# Reading a Binder Interface: Knr4/Smi1-like Domain-Containing Protein

The target is the Knr4/Smi1-like domain-containing protein from Micromonosporaceae.

Target sequence: MSQLHELVAGLREDPTCVFAQPVDQMGKTSLTLPDDLRQFYEACGGLVLFQDAPFVWVIVGAHQMIPTNLEVIGEQVEDDITSTWFVIARQRGDSNALISIDLGASRLGWCYDSDVEVHGLVGNSAVLANSFTELLEQLVKSRGQYVFWEDPRFVSKGDAYDAIDNSSE

Starting binder, the first parent: MERIESRERRERREEREERGMSPTETFIDILERLLEILEEQLEDPALRGHTPVIEKHLEITKSLLKRYKQ

Every structure and every outcome below is computed; nothing here has been measured in an assay.

## Q41K

The affinity of the Q41K variant, set against the parent, is predicted to come out far behind. The parent stays. Gln41 sits in the binder's second helix, where its side chain hydrogen-bonds to the backbone of the target's Val122. The model gives the replacement, Lys41, no position that can be trusted. A likely reason is that a charged side chain is a poor substitute for a neutral one that already fits this spot.

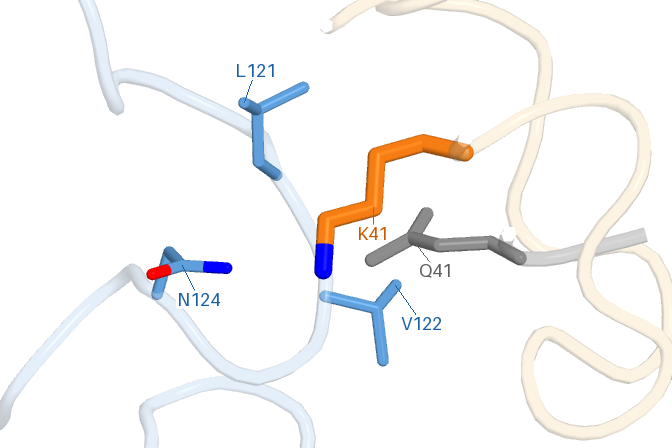
Q41K: the old glutamine in gray, the new lysine in orange, and the target's Leu121, Val122 and Asn124 in blue. In every panel, a dashed line is a polar contact in that particular model; the text goes by what most predictions agree on, which may be fewer bonds.

## R10K, T26V, L64H

Tagged R10K, T26V, L64H, the binder is now predicted to bind the target far less readily, and the parent is kept. In helix 1, Arg10 packs on the target's Phe55 and forms a salt bridge with its Glu150; Lys10 only grazes Phe55. In helix 2, Thr26 loses a faint touch on Asn96 when it becomes valine. In helix 3, His64 still packs on Ile73 and adds hydrogen bonds to that residue's backbone and to Glu75. The lost salt bridge may matter most, but the three replacements come together and the round cannot separate them.

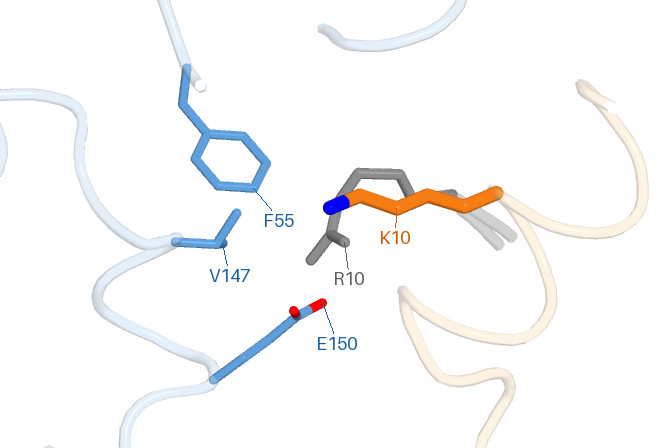
R10K: the old arginine in gray, the new lysine in orange, and the target's Phe55, Val147 and Glu150 in blue.

## R19A, E40A, V53I

Entry R19A, E40A, V53I — effect: predicted to be unfavorable for binding. The parent stays. Arg19 in helix 1 and Glu40 in helix 2 have no steady contact with the target, before or after. Val53, at the start of helix 3, packs on the target's Tyr161, and so does Ile53. The contacts do not explain the loss.

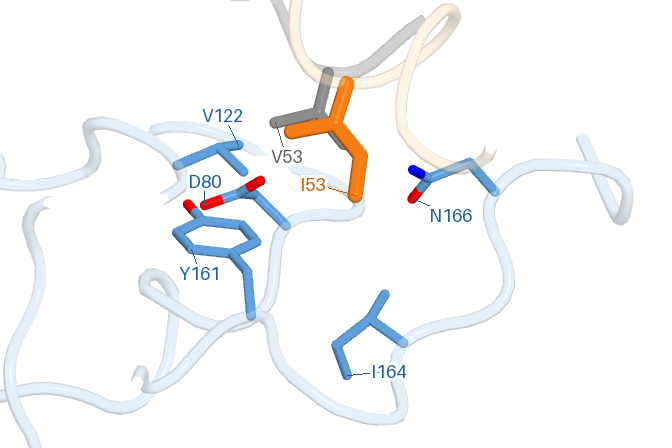
V53I: the old valine in gray, the new isoleucine in orange, and the target's Asp80, Val122, Tyr161, Ile164 and Asn166 in blue.

## K56W

As far as binding the target goes, K56W is predicted to be detrimental, so the parent is unchanged. Lys56, in helix 3, uses its side chain to hydrogen-bond to the backbone of the target's Glu78 and Asp79. Trp56 gives that up and packs on Val77 and Asp80 instead. A large, mostly nonpolar ring may simply suit this acidic stretch poorly.

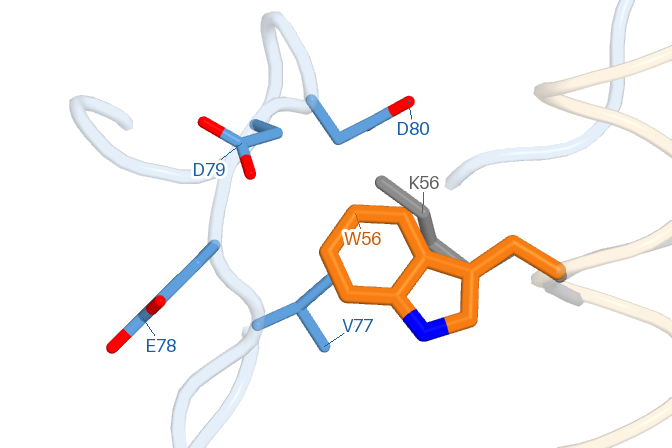
K56W: the old lysine in gray, the new tryptophan in orange, and the target's Val77, Glu78, Asp79 and Asp80 in blue.

## F27I

The affinity of the F27I variant, set against the parent, is predicted to come out far behind. The parent stays. Phe27, in helix 2, packs on the target's Val116. Ile27 is just as greasy but makes no steady contact with the target. The likely reason is size: the smaller side chain, without an aromatic ring, no longer fills the space against Val116.

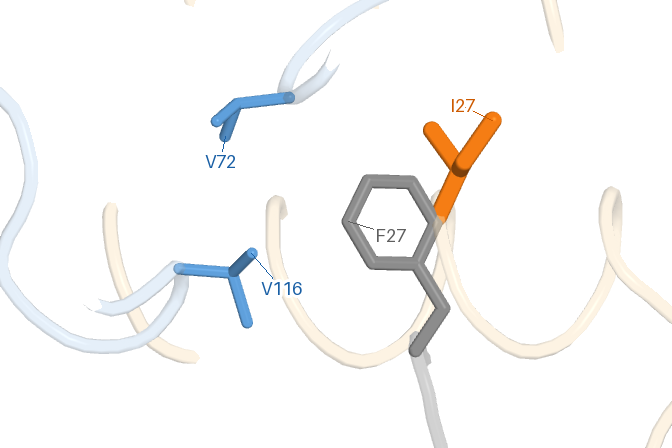
F27I: the old phenylalanine in gray, the new isoleucine in orange, and the target's Val72 and Val116 in blue.

## I4V

Tagged I4V, the binder is now predicted to bind the target about as before, and the parent is kept. Ile4 lies in the loop ahead of helix 1. It packs on the target's Val118 and Asn124, and its own backbone hydrogen-bonds to Asn124. Val4 keeps that hydrogen bond and the packing on Val118, losing only the packing on Asn124. A slightly smaller nonpolar side chain seems to be enough here.

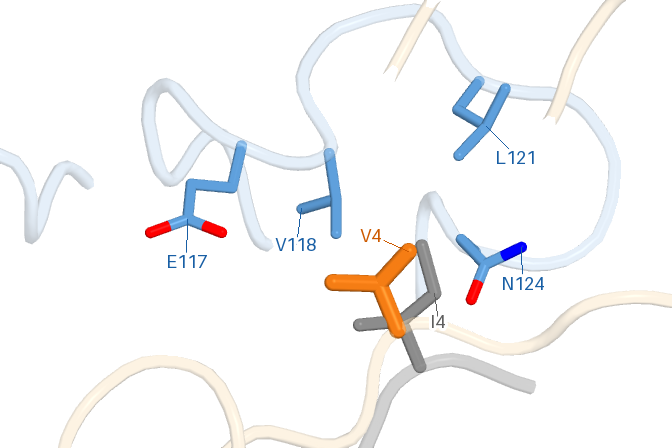
I4V: the old isoleucine in gray, the new valine in orange, and the target's Glu117, Val118, Leu121 and Asn124 in blue.

## L34K

Entry L34K — effect: predicted to be favorable for binding. This variant becomes the new parent. Leu34, in helix 2, makes only light contact with the target's Val116, Glu117 and Leu121. The side chain of Lys34 hydrogen-bonds to the backbone of Val116 and His119, and it packs on Glu117, Val118 and Leu121. Lysine probably suits the spot because its long chain can pack while its polar end forms hydrogen bonds.

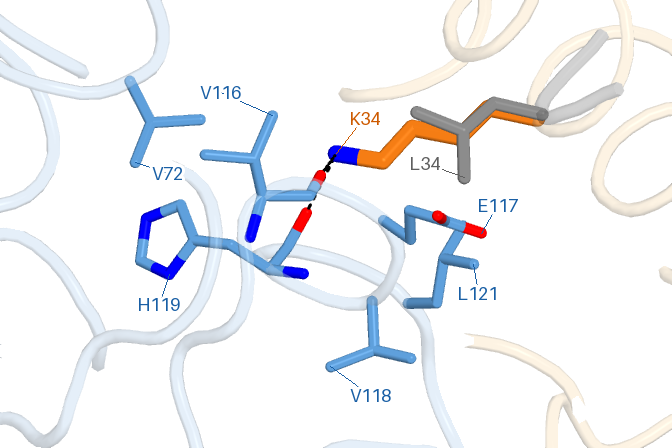
L34K: the old leucine in gray, the new lysine in orange, and the target's Val72, Val116, Glu117, Val118, His119 and Leu121 in blue.

## R7E, R9V, K34A

As far as binding the target goes, the combination R7E, R9V, K34A is predicted to be strongly detrimental. The parent stays. In helix 1, Arg7 forms a salt bridge with the target's Glu150, and Glu7 makes no steady contact. Arg9 forms salt bridges with Asp113 and Asp115, while Val9 merely packs on Glu117. In helix 2, Ala34 drops every contact that Lys34 made. Removing positive charge opposite acidic residues is a likely contributor, though the shares of the three replacements remain unknown.

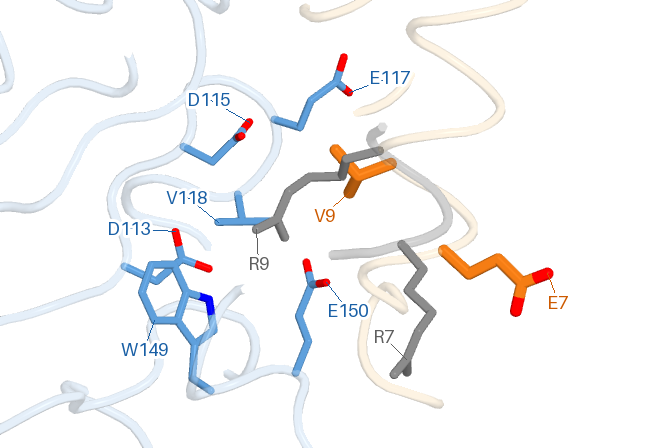
R9V and R7E: the old arginines in gray, the new valine and glutamate in orange, and the target's Asp113, Asp115, Glu117, Val118, Trp149 and Glu150 in blue.

## T26Q, F27W, H57W

The affinity of the T26Q, F27W, H57W variant, set against the parent, is predicted to come out ahead. It becomes the new parent. In helix 2, Gln26 loses the faint touch that Thr26 had on the target's Asn96, while Trp27 packs on Val72 as well as the Val116 that Phe27 already covered. In helix 3, His57 packs on Asp80 and Gly120 and hydrogen-bonds to Asp80 and Tyr161. Trp57 keeps all of this and also packs on Ile73 and Val77. The larger aromatic surfaces plausibly help, but no single replacement can claim the gain.

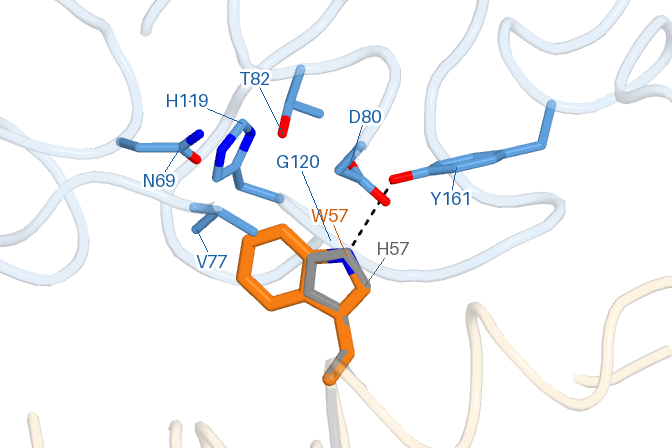
H57W: the old histidine in gray, the new tryptophan in orange, and the target's Asn69, Val77, Asp80, Thr82, His119, Gly120 and Tyr161 in blue.

## R3K

Tagged R3K, the binder is now predicted to bind the target about as before. The parent stays. Arg3, in the opening loop, hydrogen-bonds through its side chain to the backbone of the target's Gly123. Lys3 loses that bond and packs on Asn124. The two contacts may roughly offset each other, with the positive charge kept throughout.

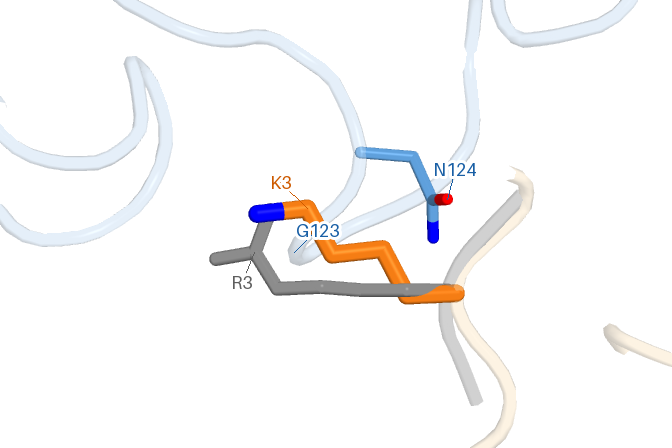
R3K: the old arginine in gray, the new lysine in orange, and the target's Gly123 and Asn124 in blue.

## E2I, I4V, V53T

Entry E2I, I4V, V53T — effect: predicted to be roughly neutral for binding, so the parent is kept. In the opening loop, residues 2 and 4 both hydrogen-bond to the target's Asn124 through their own backbone, and both bonds survive the change of side chain. Val4 still packs on Val118. In helix 3, Thr53 keeps the packing on Tyr161 and adds Val122. With so much preserved, an even result is unsurprising.

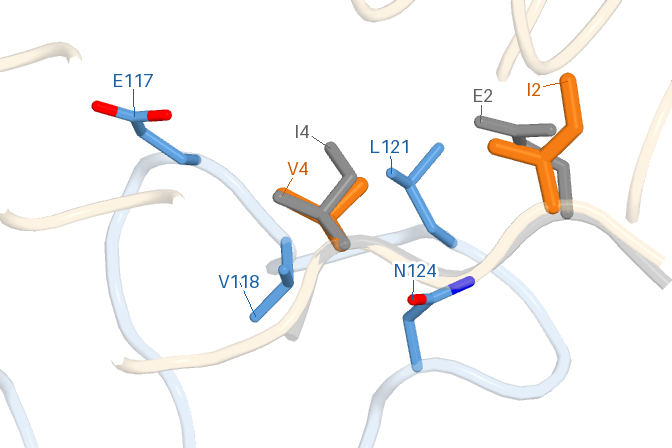
I4V and E2I: the old side chains in gray, the new valine and isoleucine in orange, and the target's Glu117, Val118, Leu121 and Asn124 in blue.

## R7K

As far as binding the target goes, R7K is predicted to be close to neutral. The parent stays. Arg7, in helix 1, forms a salt bridge with the target's Glu150 and a hydrogen bond to it from its own backbone. Lys7 keeps the backbone bond and packs on Glu150, but the salt bridge is no longer seen. Keeping a positive charge near Glu150 may be what matters.

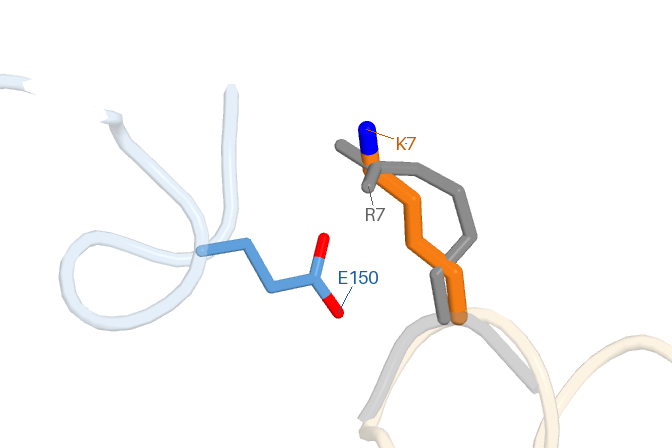
R7K: the old arginine in gray, the new lysine in orange, and the target's Glu150 in blue.

## K34S, Q41G, W57Q

The affinity of the K34S, Q41G, W57Q variant, set against the parent, is predicted to come out far behind, and the parent is kept. In helix 2, Ser34 barely reaches the target's Glu117 and Leu121, and Gly41 has no side chain with which to hydrogen-bond to the backbone of Val122. In helix 3, Gln57 keeps a hydrogen bond to Tyr161 and gains others to the backbone of Gly120 and Val122, but loses the broad packing of Trp57. Three shorter or flatter contacts arrive at once, so the damage cannot be divided among them.

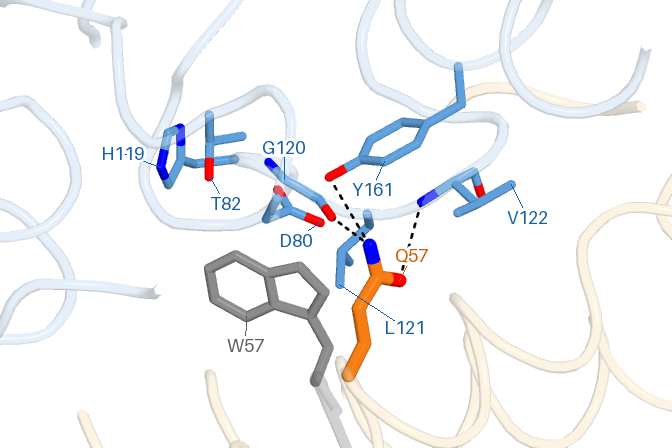
W57Q: the old tryptophan in gray, the new glutamine in orange, and the target's Asp80, Thr82, His119, Gly120, Leu121, Val122 and Tyr161 in blue.

## R3K, H50Y, K56R

Tagged R3K, H50Y, K56R, the binder is now predicted to bind the target much as before. The parent stays. Lys3 again exchanges its bond to Gly123 for packing on Asn124. Tyr50, in the loop before helix 3, packs on the target's Val122, Tyr161 and Ile164 as His50 does, and adds a hydrogen bond to the backbone of Tyr161. Arg56 keeps the salt bridge with Asp80. The chemistry is largely conserved, which fits the outcome.

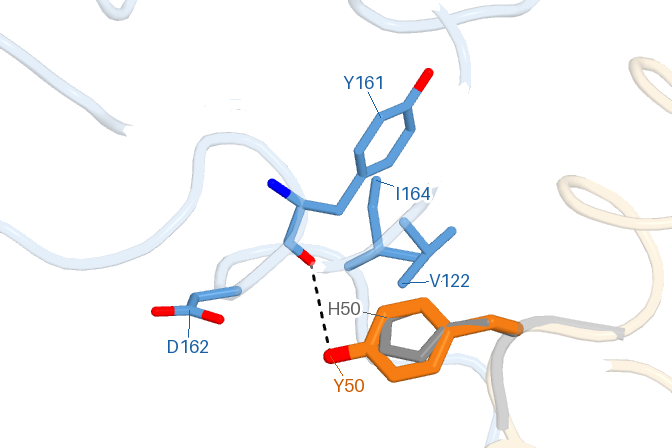
H50Y: the old histidine in gray, the new tyrosine in orange, and the target's Val122, Tyr161, Asp162 and Ile164 in blue.

## L38H

Entry L38H — effect: predicted to be about neutral for binding, and the parent is kept. Leu38, in helix 2, packs on the target's Leu121, and His38 does the same. The histidine ring apparently covers Leu121 well enough to stand in for leucine.

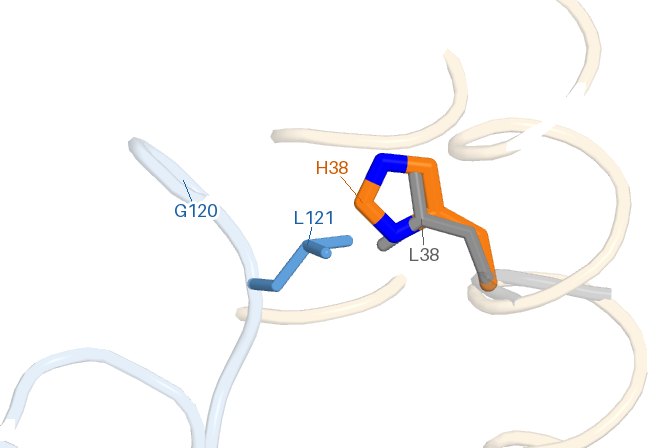
L38H: the old leucine in gray, the new histidine in orange, and the target's Gly120 and Leu121 in blue.

## K56H

As far as binding the target goes, K56H is predicted to be nearly neutral. The parent stays. Lys56 hydrogen-bonds to the backbone of the target's Glu78 and Asp79 and forms a salt bridge with Asp80. His56 loses all of this and only brushes Val77 and Glu78. The contacts alone would suggest a cost, so those polar links may contribute little.

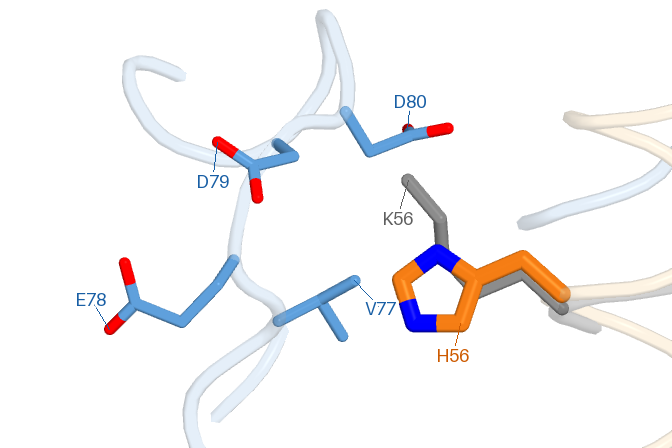
K56H: the old lysine in gray, the new histidine in orange, and the target's Val77, Glu78, Asp79 and Asp80 in blue.

## I4V, H50Y, K56R

The affinity of the I4V, H50Y, K56R variant, set against the parent, is predicted to come out about even. The parent stays. Val4 preserves the contacts of Ile4 with the target's Val118 and Asn124. Tyr50 keeps its predecessor's packing and reaches Asp165, with a hydrogen bond there. Arg56 holds the salt bridge with Asp80. The extra contact at Asp165 brings no visible predicted gain.

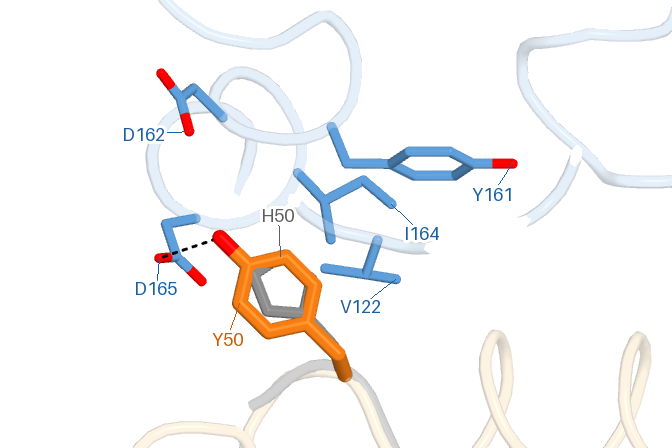
H50Y: the old histidine in gray, the new tyrosine in orange, and the target's Val122, Tyr161, Asp162, Ile164 and Asp165 in blue.

## M1E, R16W, K56G

Tagged M1E, R16W, K56G, the binder is now predicted to bind the target about as well as before, and the parent is kept. Glu1 gives up the packing of Met1 on the target's Gly123. In helix 1, Trp16 packs on Glu117, where Arg16 formed a salt bridge. Gly56 touches nothing. Meanwhile the binder's Arg13 gains salt bridges with Asp115 and Glu117, which may offset some of the losses.

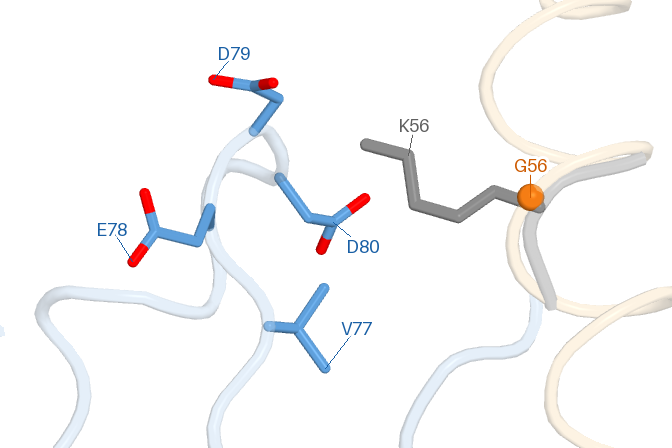
K56G: the old lysine in gray, the new glycine in orange, and the target's Val77, Glu78, Asp79 and Asp80 in blue.

## I4V, on the current parent

Entry I4V — effect: predicted to be about neutral for binding. The parent stays. Val4 has the same contacts as Ile4: packing on the target's Val118 and a hydrogen bond from its own backbone to Asn124. Either nonpolar side chain appears to serve.

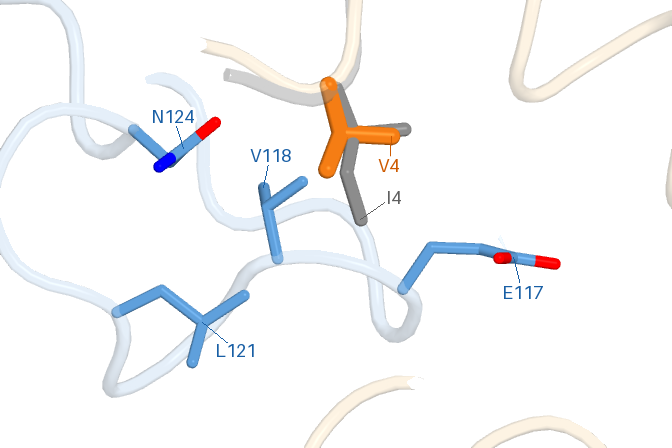
I4V: the old isoleucine in gray, the new valine in orange, and the target's Glu117, Val118, Leu121 and Asn124 in blue.

## The best design

The best design is the parent that carries L34K, T26Q, F27W and H57W. It is predicted to bind far better than the starting binder, and its interface is modelled with confidence.

Final sequence: MERIESRERRERREEREERGMSPTEQWIDILERKLEILEEQLEDPALRGHTPVIEKWLEITKSLLKRYKQ

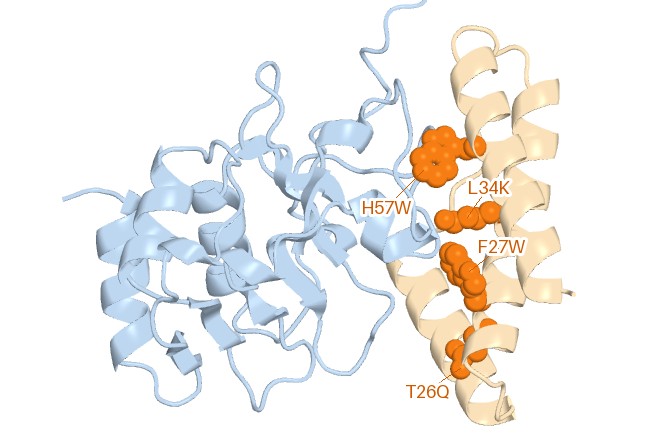
The whole final complex, with the target in pale blue, the binder in pale orange, and the side chains that differ from the start as orange spheres.

## What this target wants from a binder

The predictions favor a second helix that combines aromatic bulk with well-placed polar groups. Position 27 wants a large aromatic side chain against the target's Val116: isoleucine fares far worse, and tryptophan appears in an improved design, though alongside other changes. Position 34 favors lysine, which packs and also hydrogen-bonds to the target's backbone. Alanine and serine there appear only in combinations that fare far worse. Position 41 is best left as glutamine, since lysine alone is strongly unfavorable.

In helix 1, the predictions favor positive charge facing the target's acidic residues: Arg7 and Arg10 near Glu150, and Arg9 near Asp113 and Asp115. Lysine is tolerated at position 7. The evidence for positions 9 and 10 comes only from combined replacements, so it is weaker.

In helix 3, tryptophan at position 57 looks promising for its broad packing, but it was never tested alone. Position 56 accepts several side chains, yet tryptophan there is unfavorable.

Other positions are forgiving. Isoleucine and valine are interchangeable at position 4, leucine and histidine at position 38, and arginine and lysine at position 3. Changes there are predicted to gain little. The things to avoid are shrinking the aromatic at 27, disturbing Gln41, and removing positive charge opposite the acidic patches of the target.